Biochemist: The target is an XRE family transcriptional regulator from Bacillota, possibly just one domain of it: MKAEYKNLYEKFGLNVVYYRKRKKLTQLQLAELADIDRSHISAIELGNVGVSFDVIFKLCEVLDIKPKDLFDFRD

The starting binder is a nanobody, numbered sequentially rather than by an antibody scheme: EVQLLESGGGEVQPGGSLRLSCAASGFTFSRYGMSWYRQAPGKQREWVSTIITPRYIKYAESVKGRFTISRDNAKNTLYLQMSSLRAEDTAVYYCAKAIFYYSLEYRDPSAMDYWGQGTLVTVKP

In silico complex, binder last:
């Protein structure tokens, strides 16, 4: 993950937080439903790690959203 | 059309083991939580175990440590490995499909829309 993109990773992570909380899921519940580690969900939400397309698509399935929703950055 | 077909039931001695299978068809198996329920004669159907993903697996307290649920999404098959079987485990075991994707309401039988025919497990006295 390049430092110059940190702000974009943080905006993506905030969208994951938003949709997770809309579904009333804890980080642990989301991680278990997406079949990844809870620490990985925490890092994604903080914008501290890059996210593969496979993980993006799995998160969208669990959260019942489209990939575009995770990239709809709020100003 | 959704179909769930259980197999693997039979008679076993106390302390014995059995492996139940449930062959699923007619839906995208990997997106649904799958559950085992059981019904002893004259009793209400009770929840046994649920798997949604390999990291989301839950058990009824009465079977924890003795039963292991698993699924093979490539084969559209749900499994229940039962060990240390007891007389109170005697029941018809049912495979059930959750109504909604990734549903957490798995302990409620009304949250299931399709059921198998059941397979009888008898633990001898």
């Amino acid at each position: 993950m390049k430092a110059e993109y940190k702000n974009l990773y943080e905006k993506f992570g905030l969208n994951v937080v938003y949709y997770r909380k809309r579904k009333k899921l804890t980080q642990l519940q989301l991680a278990e439903l997406a079949d990844i580690d809870r620490s990985h969900i925490s890092a994604i939400e903080l914008g501290n790690v890059g996210v593969s397309f496979d993980v993006i698509f799995k998160l969208c399935e669990v959260l019942d959203i489209k990939p575009k929703d995770l990239f709809d950055f709020r100003d | 059309e959704v179909q769930l077909l259980e197999s693997g039931g039979g008679e076993v001695q106390p302390g014995g083991s059995l492996r139940l299978s449930c062959a699923a068809s007619g839906f995208t198996f990997s997106r649904y939580g799958m559950s085992w329920y059981r019904q002893a004669p004259g009793k209400q159907r009770e929840w046994v175990s649920t798997i949604i993903t390999p990291r989301y697996i839950k058990y009824a307290e009465s079977v924890k440590g003795r039963f292991t649920i698993s699924r093979d999404n490539a084969k559209n098959t749900l499994y229940l490995q039962m060990s240390s079987l007891r007389a109170e485990d005697t029941a018809v075991y049912y495979c059930a499909k959750a109504i909604f994707y990734y549903s957490l309401e798995y302990r409620d039988p009304s949250a299931m829309d399709y059921w198998g025919q059941g397979t009888l497990v008898t633990v001898k006295p």

What is the site like?

Structural biologist: The target's helices contribute Gln29, Ala31, Glu32, Leu33, Lys58, Glu61 and Val62, and its loops add Leu25, Asp35, Ile36 and Asp37, so the surface is largely acidic and hydrophobic. All the structures and outcomes here are computed predictions, untested by experiment.

Biochemist: The first step is Tyr101Pro, in the binder's CDR3. Plainly, does it help or harm binding?

Structural biologist: The starting design has no reliable placement on the target, so Tyr101's contacts are unknown. The swap is predicted to help, and this variant becomes the working design. Pro101 makes no lasting target contact; it may act indirectly, by restricting the loop's shape.

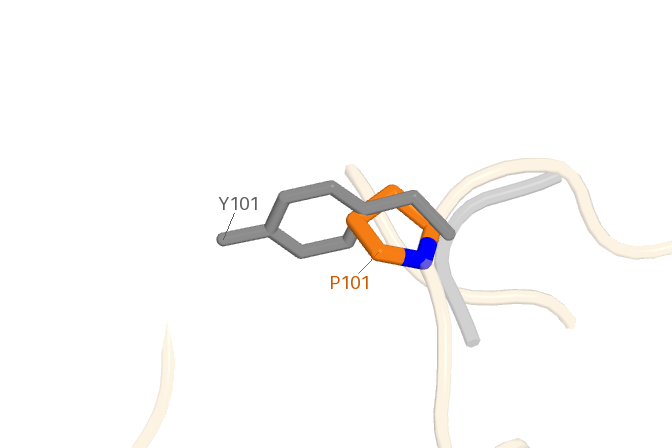
Tyr101Pro, with the old side chain gray and the new one orange; target residues, blue in close-ups, are too distant to appear here. Here and below, any dashes link polar atoms that lie close in one sampled model; the text counts only contacts that most of the models share.

Biochemist: Would Thr53His/Tyr56Lys, in CDR2, make the binder better?

Structural biologist: Thr53 hydrogen-bonds to the backbone of target Glu32 and rests against Leu33 and Asp35, while Tyr56 lies on Glu32 and Leu33. Probably not; it looks far worse, and we drop it. The binder has no convincing placement afterward. Losing either set of contacts could be responsible.

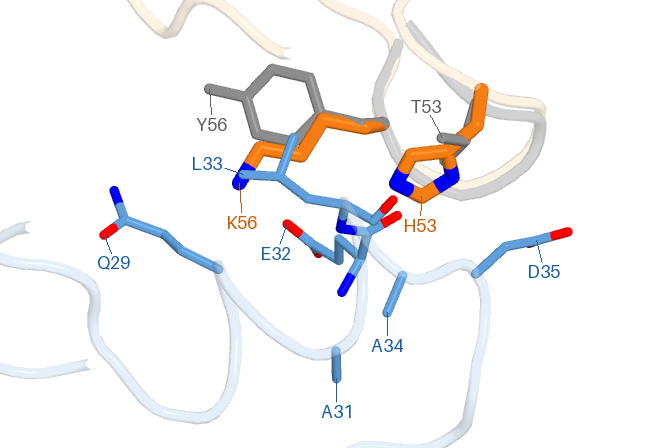
Thr53His/Tyr56Lys laid onto the earlier design's pose, near target Glu32, Leu33 and Asp35.

Biochemist: Does Pro54Lys/Leu104Met strengthen or weaken the complex?

Structural biologist: Pro54 in CDR2 touches target Asp35, and Leu104 in CDR3 touches Leu33. The pair is predicted to strengthen it, and both join the working design. Lys54 keeps the Asp35 contact and adds a salt bridge, while the flexible Met104 reaches Gln29 as well as Leu33. Elsewhere, binder Arg55 gains packing against Asp37, and binder Tyr102 loses its packing against Lys58. Charge pairing and extra reach are both plausible benefits, but neither swap can take sole credit.

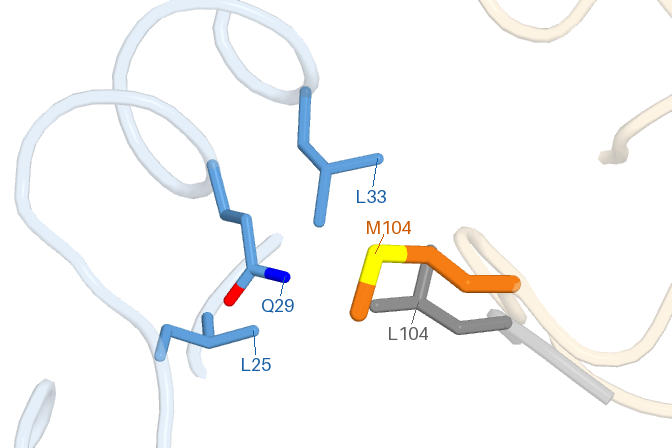
Leu104Met beside target Leu25, Gln29 and Leu33.

Biochemist: For Thr53His/Arg55Lys, which way does binding move?

Structural biologist: Thr53 has its backbone hydrogen bond to target Glu32. Arg55, also in CDR2, lies along Glu32, Asp35, Ile36 and Asp37, forming salt bridges with both aspartates. Predicted binding moves sharply downward, so neither swap stays. No dependable binding arrangement emerges. Histidine may be too bulky, or lysine may not span two carboxylates as arginine's broad guanidinium group can.

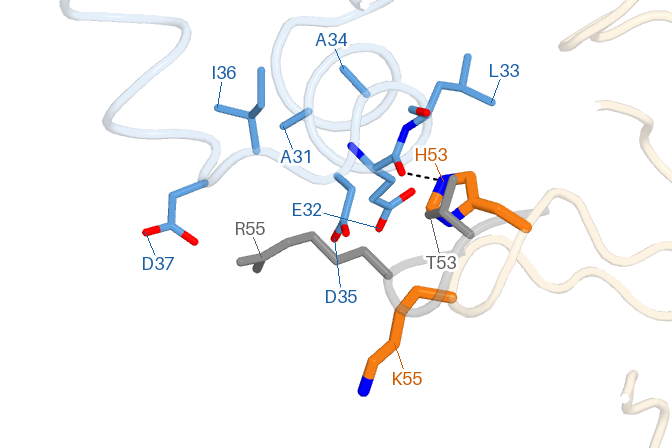
Thr53His/Arg55Lys with the target stretch from Ala31 to Asp37.

Biochemist: What is your verdict on Tyr102Arg/Met104Phe in CDR3: help, hindrance or neither?

Structural biologist: Tyr102 hydrogen-bonds to target Lys58 and Glu61 and sits against Glu61 and Val62; Met104 covers Gln29 and Leu33. A large hindrance, by prediction, so we keep neither. Arg102 still touches Glu61 and Val62, with a salt bridge to Glu61 and a hydrogen bond to Leu33's backbone, but the Lys58 bond is gone. Phe104 trades Gln29 for Leu25, and binder Thr53 comes off Leu33. The new contacts apparently cannot replace the original fit.

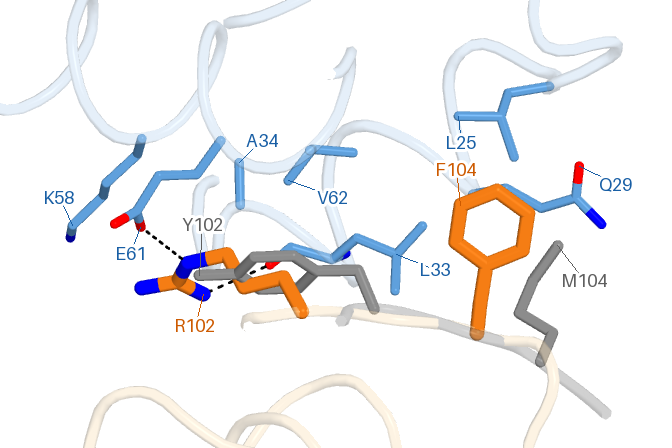
Tyr102Arg/Met104Phe among target residues including Leu25, Gln29, Leu33, Lys58 and Glu61.

Biochemist: Does Arg31Met, in CDR1, help or harm?

Structural biologist: Binder Arg31 only grazes target Glu61. The swap harms modelled binding, so arginine stays. Methionine grazes Glu61 too, leaving the contacts with little to say about why.

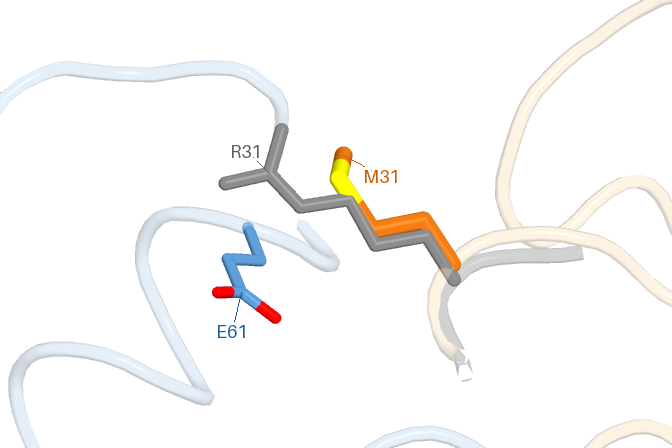
Arg31Met near target Glu61.

Biochemist: Would Tyr56Arg improve the binder?

Structural biologist: Tyr56 lies against target Glu32 and Leu33. Probably not; it looks much worse and is set aside. The binder can no longer be placed reliably. A positive charge near glutamate sounds attractive, but the ring's broad packing surface may matter more.

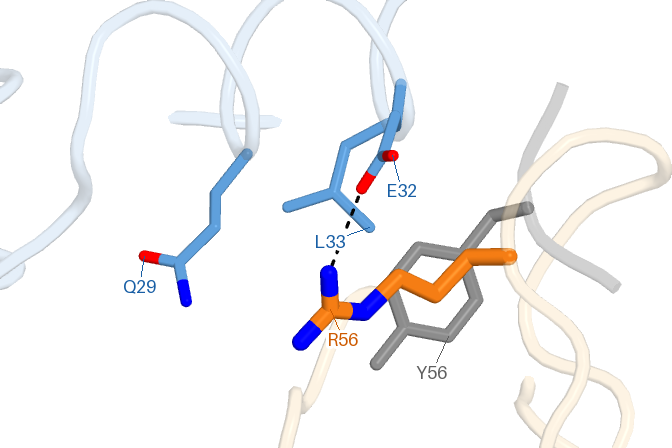
Tyr56Arg beside target Gln29, Glu32 and Leu33.

Biochemist: Does Arg31Tyr/Thr53Arg make the complex stronger or weaker?

Structural biologist: Arg31 brushes target Glu61, and Thr53 nestles against Leu33 and Asp35 while bonding to Glu32's backbone. Far weaker, the prediction says, and the working design stands. There is no trustworthy arrangement to inspect. Like histidine, arginine may crowd position 53, though the accompanying swap prevents a firm conclusion.

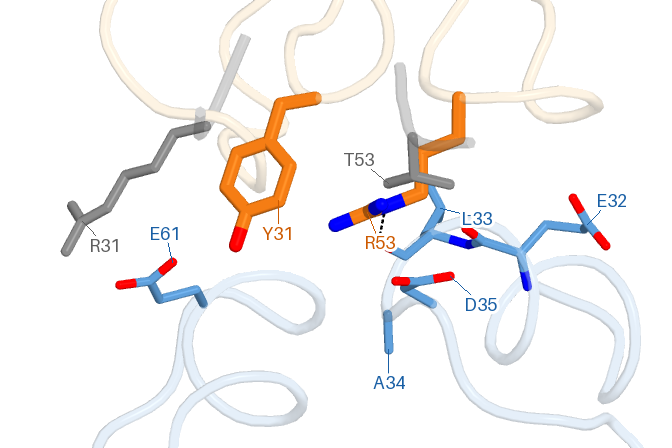
Arg31Tyr/Thr53Arg with target Glu32 through Asp35, and Glu61.

Biochemist: In which direction does Ile52Tyr take binding?

Structural biologist: Ile52, in CDR2, makes a hydrophobic contact with target Leu33. Steeply downward in the prediction, so isoleucine remains. Tyr52 still meets Leu33, but binder Arg55 loses its packing against Glu32. Perhaps the larger ring nudges the loop out of its preferred fit.

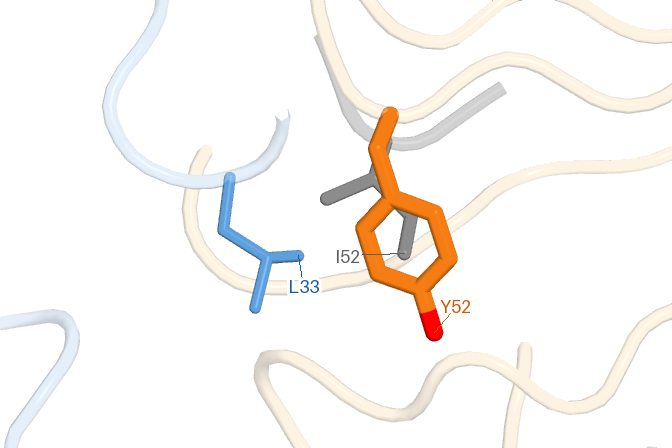
Ile52Tyr next to target Leu33.

Biochemist: Is Lys54Ser/Tyr56Asn a help, a hindrance or neither?

Structural biologist: Lys54 forms a salt bridge with target Asp35, and Tyr56 leans on Glu32 and Leu33. A major predicted hindrance, and it is discarded. The variant finds no clear seat on the target. These short polar side chains give up both a charge and a ring, and either loss could matter.

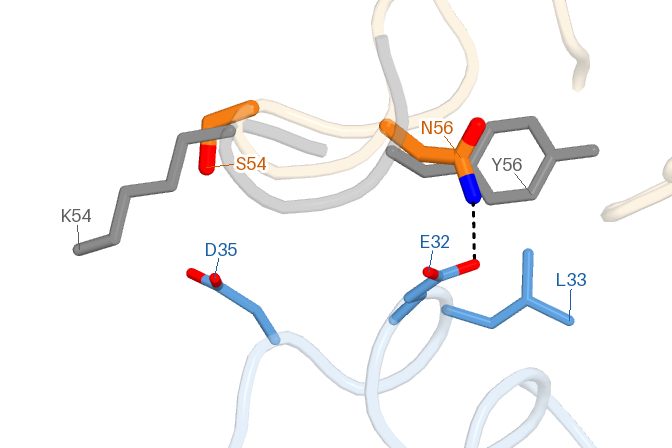
Lys54Ser/Tyr56Asn near target Glu32, Leu33 and Asp35.

Biochemist: At the same positions, does Lys54Tyr/Tyr56Ile help or harm?

Structural biologist: We begin from the same Asp35 salt bridge and the same ring contacts with Glu32 and Leu33. It harms predicted binding badly, so the working design is unchanged. Placement is again uncertain. Hydrophobicity alone may not suffice at 56, but the change at 54 confounds that reading.

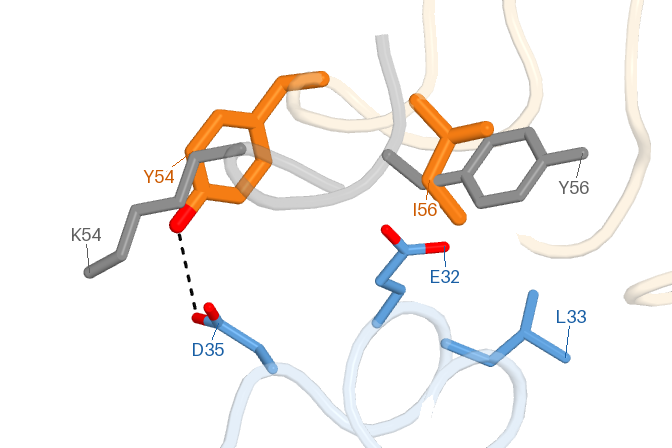
Lys54Tyr/Tyr56Ile near target Glu32, Leu33 and Asp35.

Biochemist: Would Phe100Ala/Arg107Gly make a better binder?

Structural biologist: Neither of these CDR3 residues touches the target consistently. Probably, yes; it is predicted to be better, and both swaps enter the working design. Ala100 and Gly107 make no persistent contact either, so direct interactions don't explain the gain. Trimming large side chains might let the loop settle more favorably.

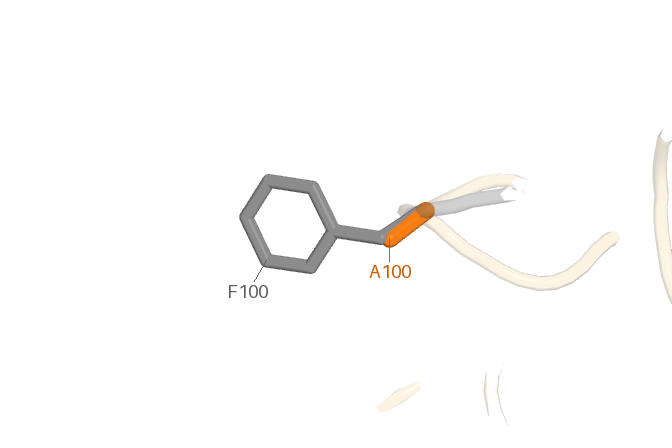
Phe100Ala, with no target residue near enough to draw.

Biochemist: Does Arg55Asn strengthen or weaken the complex?

Structural biologist: Arg55 still touches target Glu32 and Ile36 and pairs with Asp35 and Asp37. The swap is expected to weaken it greatly, and we leave it behind. No reliable placement survives. Short, neutral asparagine cannot form those salt bridges, which is the likely trouble.

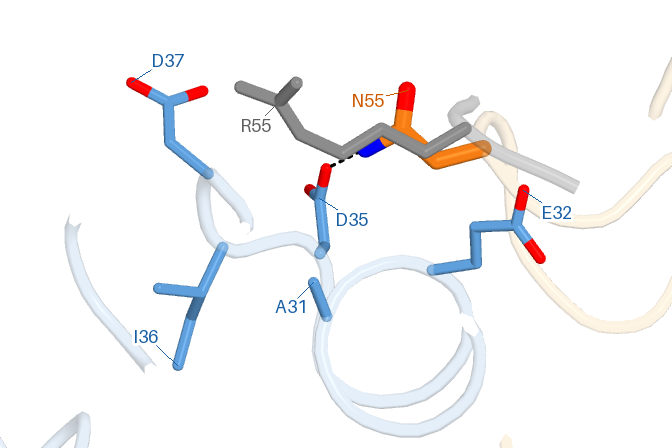
Arg55Asn with target Glu32, Asp35, Ile36 and Asp37.

Biochemist: And for Arg55Met, which way does binding go?

Structural biologist: The starting point is that same arginine, bridging both aspartates. Strongly downward, as modelled, so Arg55 stays. Met55 touches target Asp35 and Ile36 without any salt bridge, while binder Tyr102 regains packing against Lys58. Together with the asparagine result, this suggests that length is not enough and the charged tip matters.

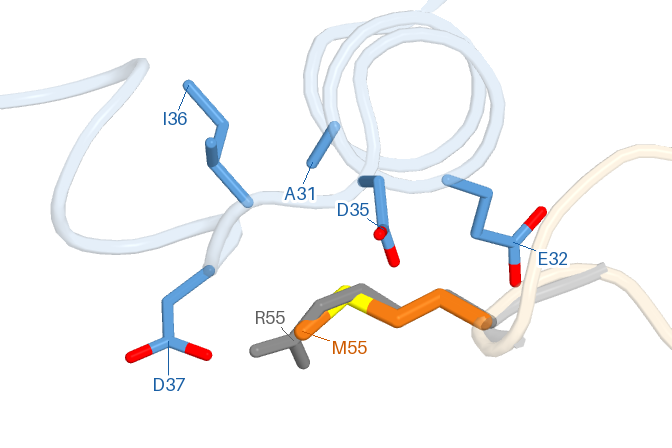
Arg55Met with target Glu32, Asp35, Ile36 and Asp37.

Biochemist: Your verdict on Tyr56Lys by itself: help, hindrance or neither?

Structural biologist: In the current working design, Tyr56 rests on target Glu32 alone. A severe hindrance to computed binding, so it is not kept. Lys56 touches Glu32 and even forms a salt bridge with it. However, binder Ile52 loses Leu33, and binder Met104 exchanges Gln29 for Glu32. The tyrosine may help seat its neighbors, a role that an added charge pair seems unable to fill.

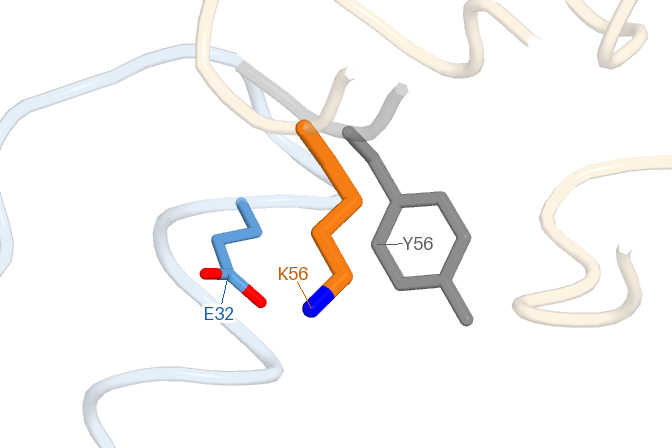
Tyr56Lys beside target Glu32.

Biochemist: Does Arg31Met help or harm on the present background?

Structural biologist: Binder Arg31 now packs against target Glu61. The swap helps, according to the prediction, and is carried forward. Met31 only skims Glu61, so the contacts offer no clear reason. The same swap looks worse before Phe100Ala/Arg107Gly, which suggests that its effect depends on CDR3, although variability in the predictions could also contribute.

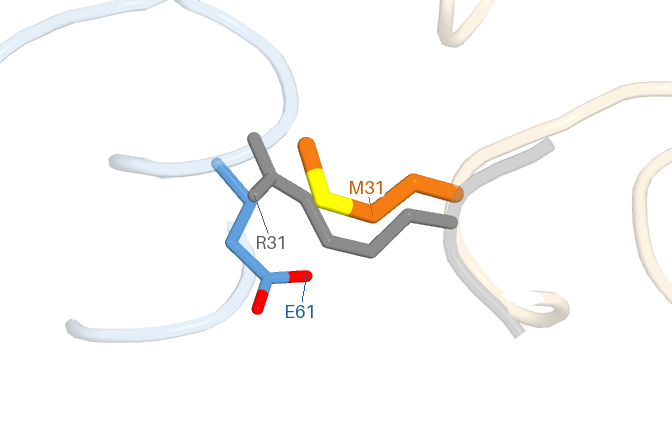
Arg31Met near target Glu61.

Biochemist: Which design comes out best overall?

Structural biologist: The one carrying Arg31Met/Pro54Lys/Phe100Ala/Tyr101Pro/Leu104Met/Arg107Gly. It is predicted to be far better than the start, with a confidently modelled interface. Its sequence is: EVQLLESGGGEVQPGGSLRLSCAASGFTFSMYGMSWYRQAPGKQREWVSTIITKRYIKYAESVKGRFTISRDNAKNTLYLQMSSLRAEDTAVYYCAKAIAPYSMEYGDPSAMDYWGQGTLVTVKP

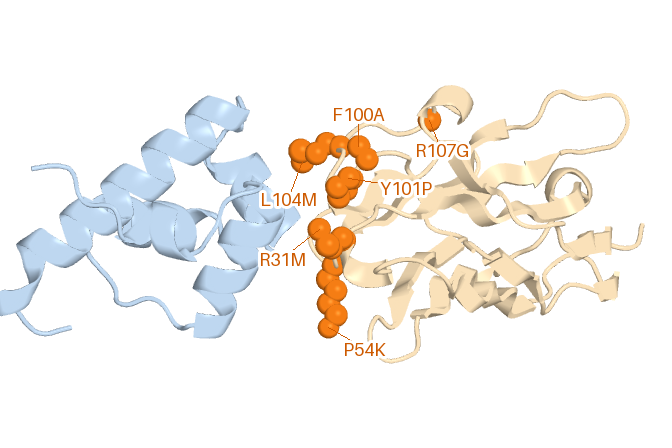
The final complex, with the target pale blue, the binder pale orange and the side chains that differ from the start as orange spheres.

Biochemist: So what does this target want from a binder?

Structural biologist: The predictions favor a grip shared by CDR2 and CDR3 around target Leu33. In CDR2, they favor arginine at 55, which in the final design pairs with Asp35 and Asp37 and hydrogen-bonds to Ile36's backbone. Beside it belong an aliphatic Ile52 on Leu33, an aromatic Tyr56 on Glu32, and probably a small hydrogen-bonding Thr53 at Glu32's backbone. Lys54 is less certain, since its salt bridge is not among the final contacts.

In CDR3, they favor Tyr102, which lies against target Leu33, Lys58, Glu61 and Val62 and hydrogen-bonds to Lys58 and Glu61, and a flexible, hydrophobic Met104 over Gln29 and Leu33. The evidence for 53, 54, 102 and 104 comes only from paired swaps. Away from the contacts, they favor proline at 101 and the small pair Ala100 and Gly107, with Met31 preferred only once that pair is present.

They argue against extra bulk at 52 and probably 53, neutral replacements at 55, and giving up the ring at 56 for a positive charge. Even on this acidic surface, a new salt bridge is not expected to pay for disturbing the packing around it.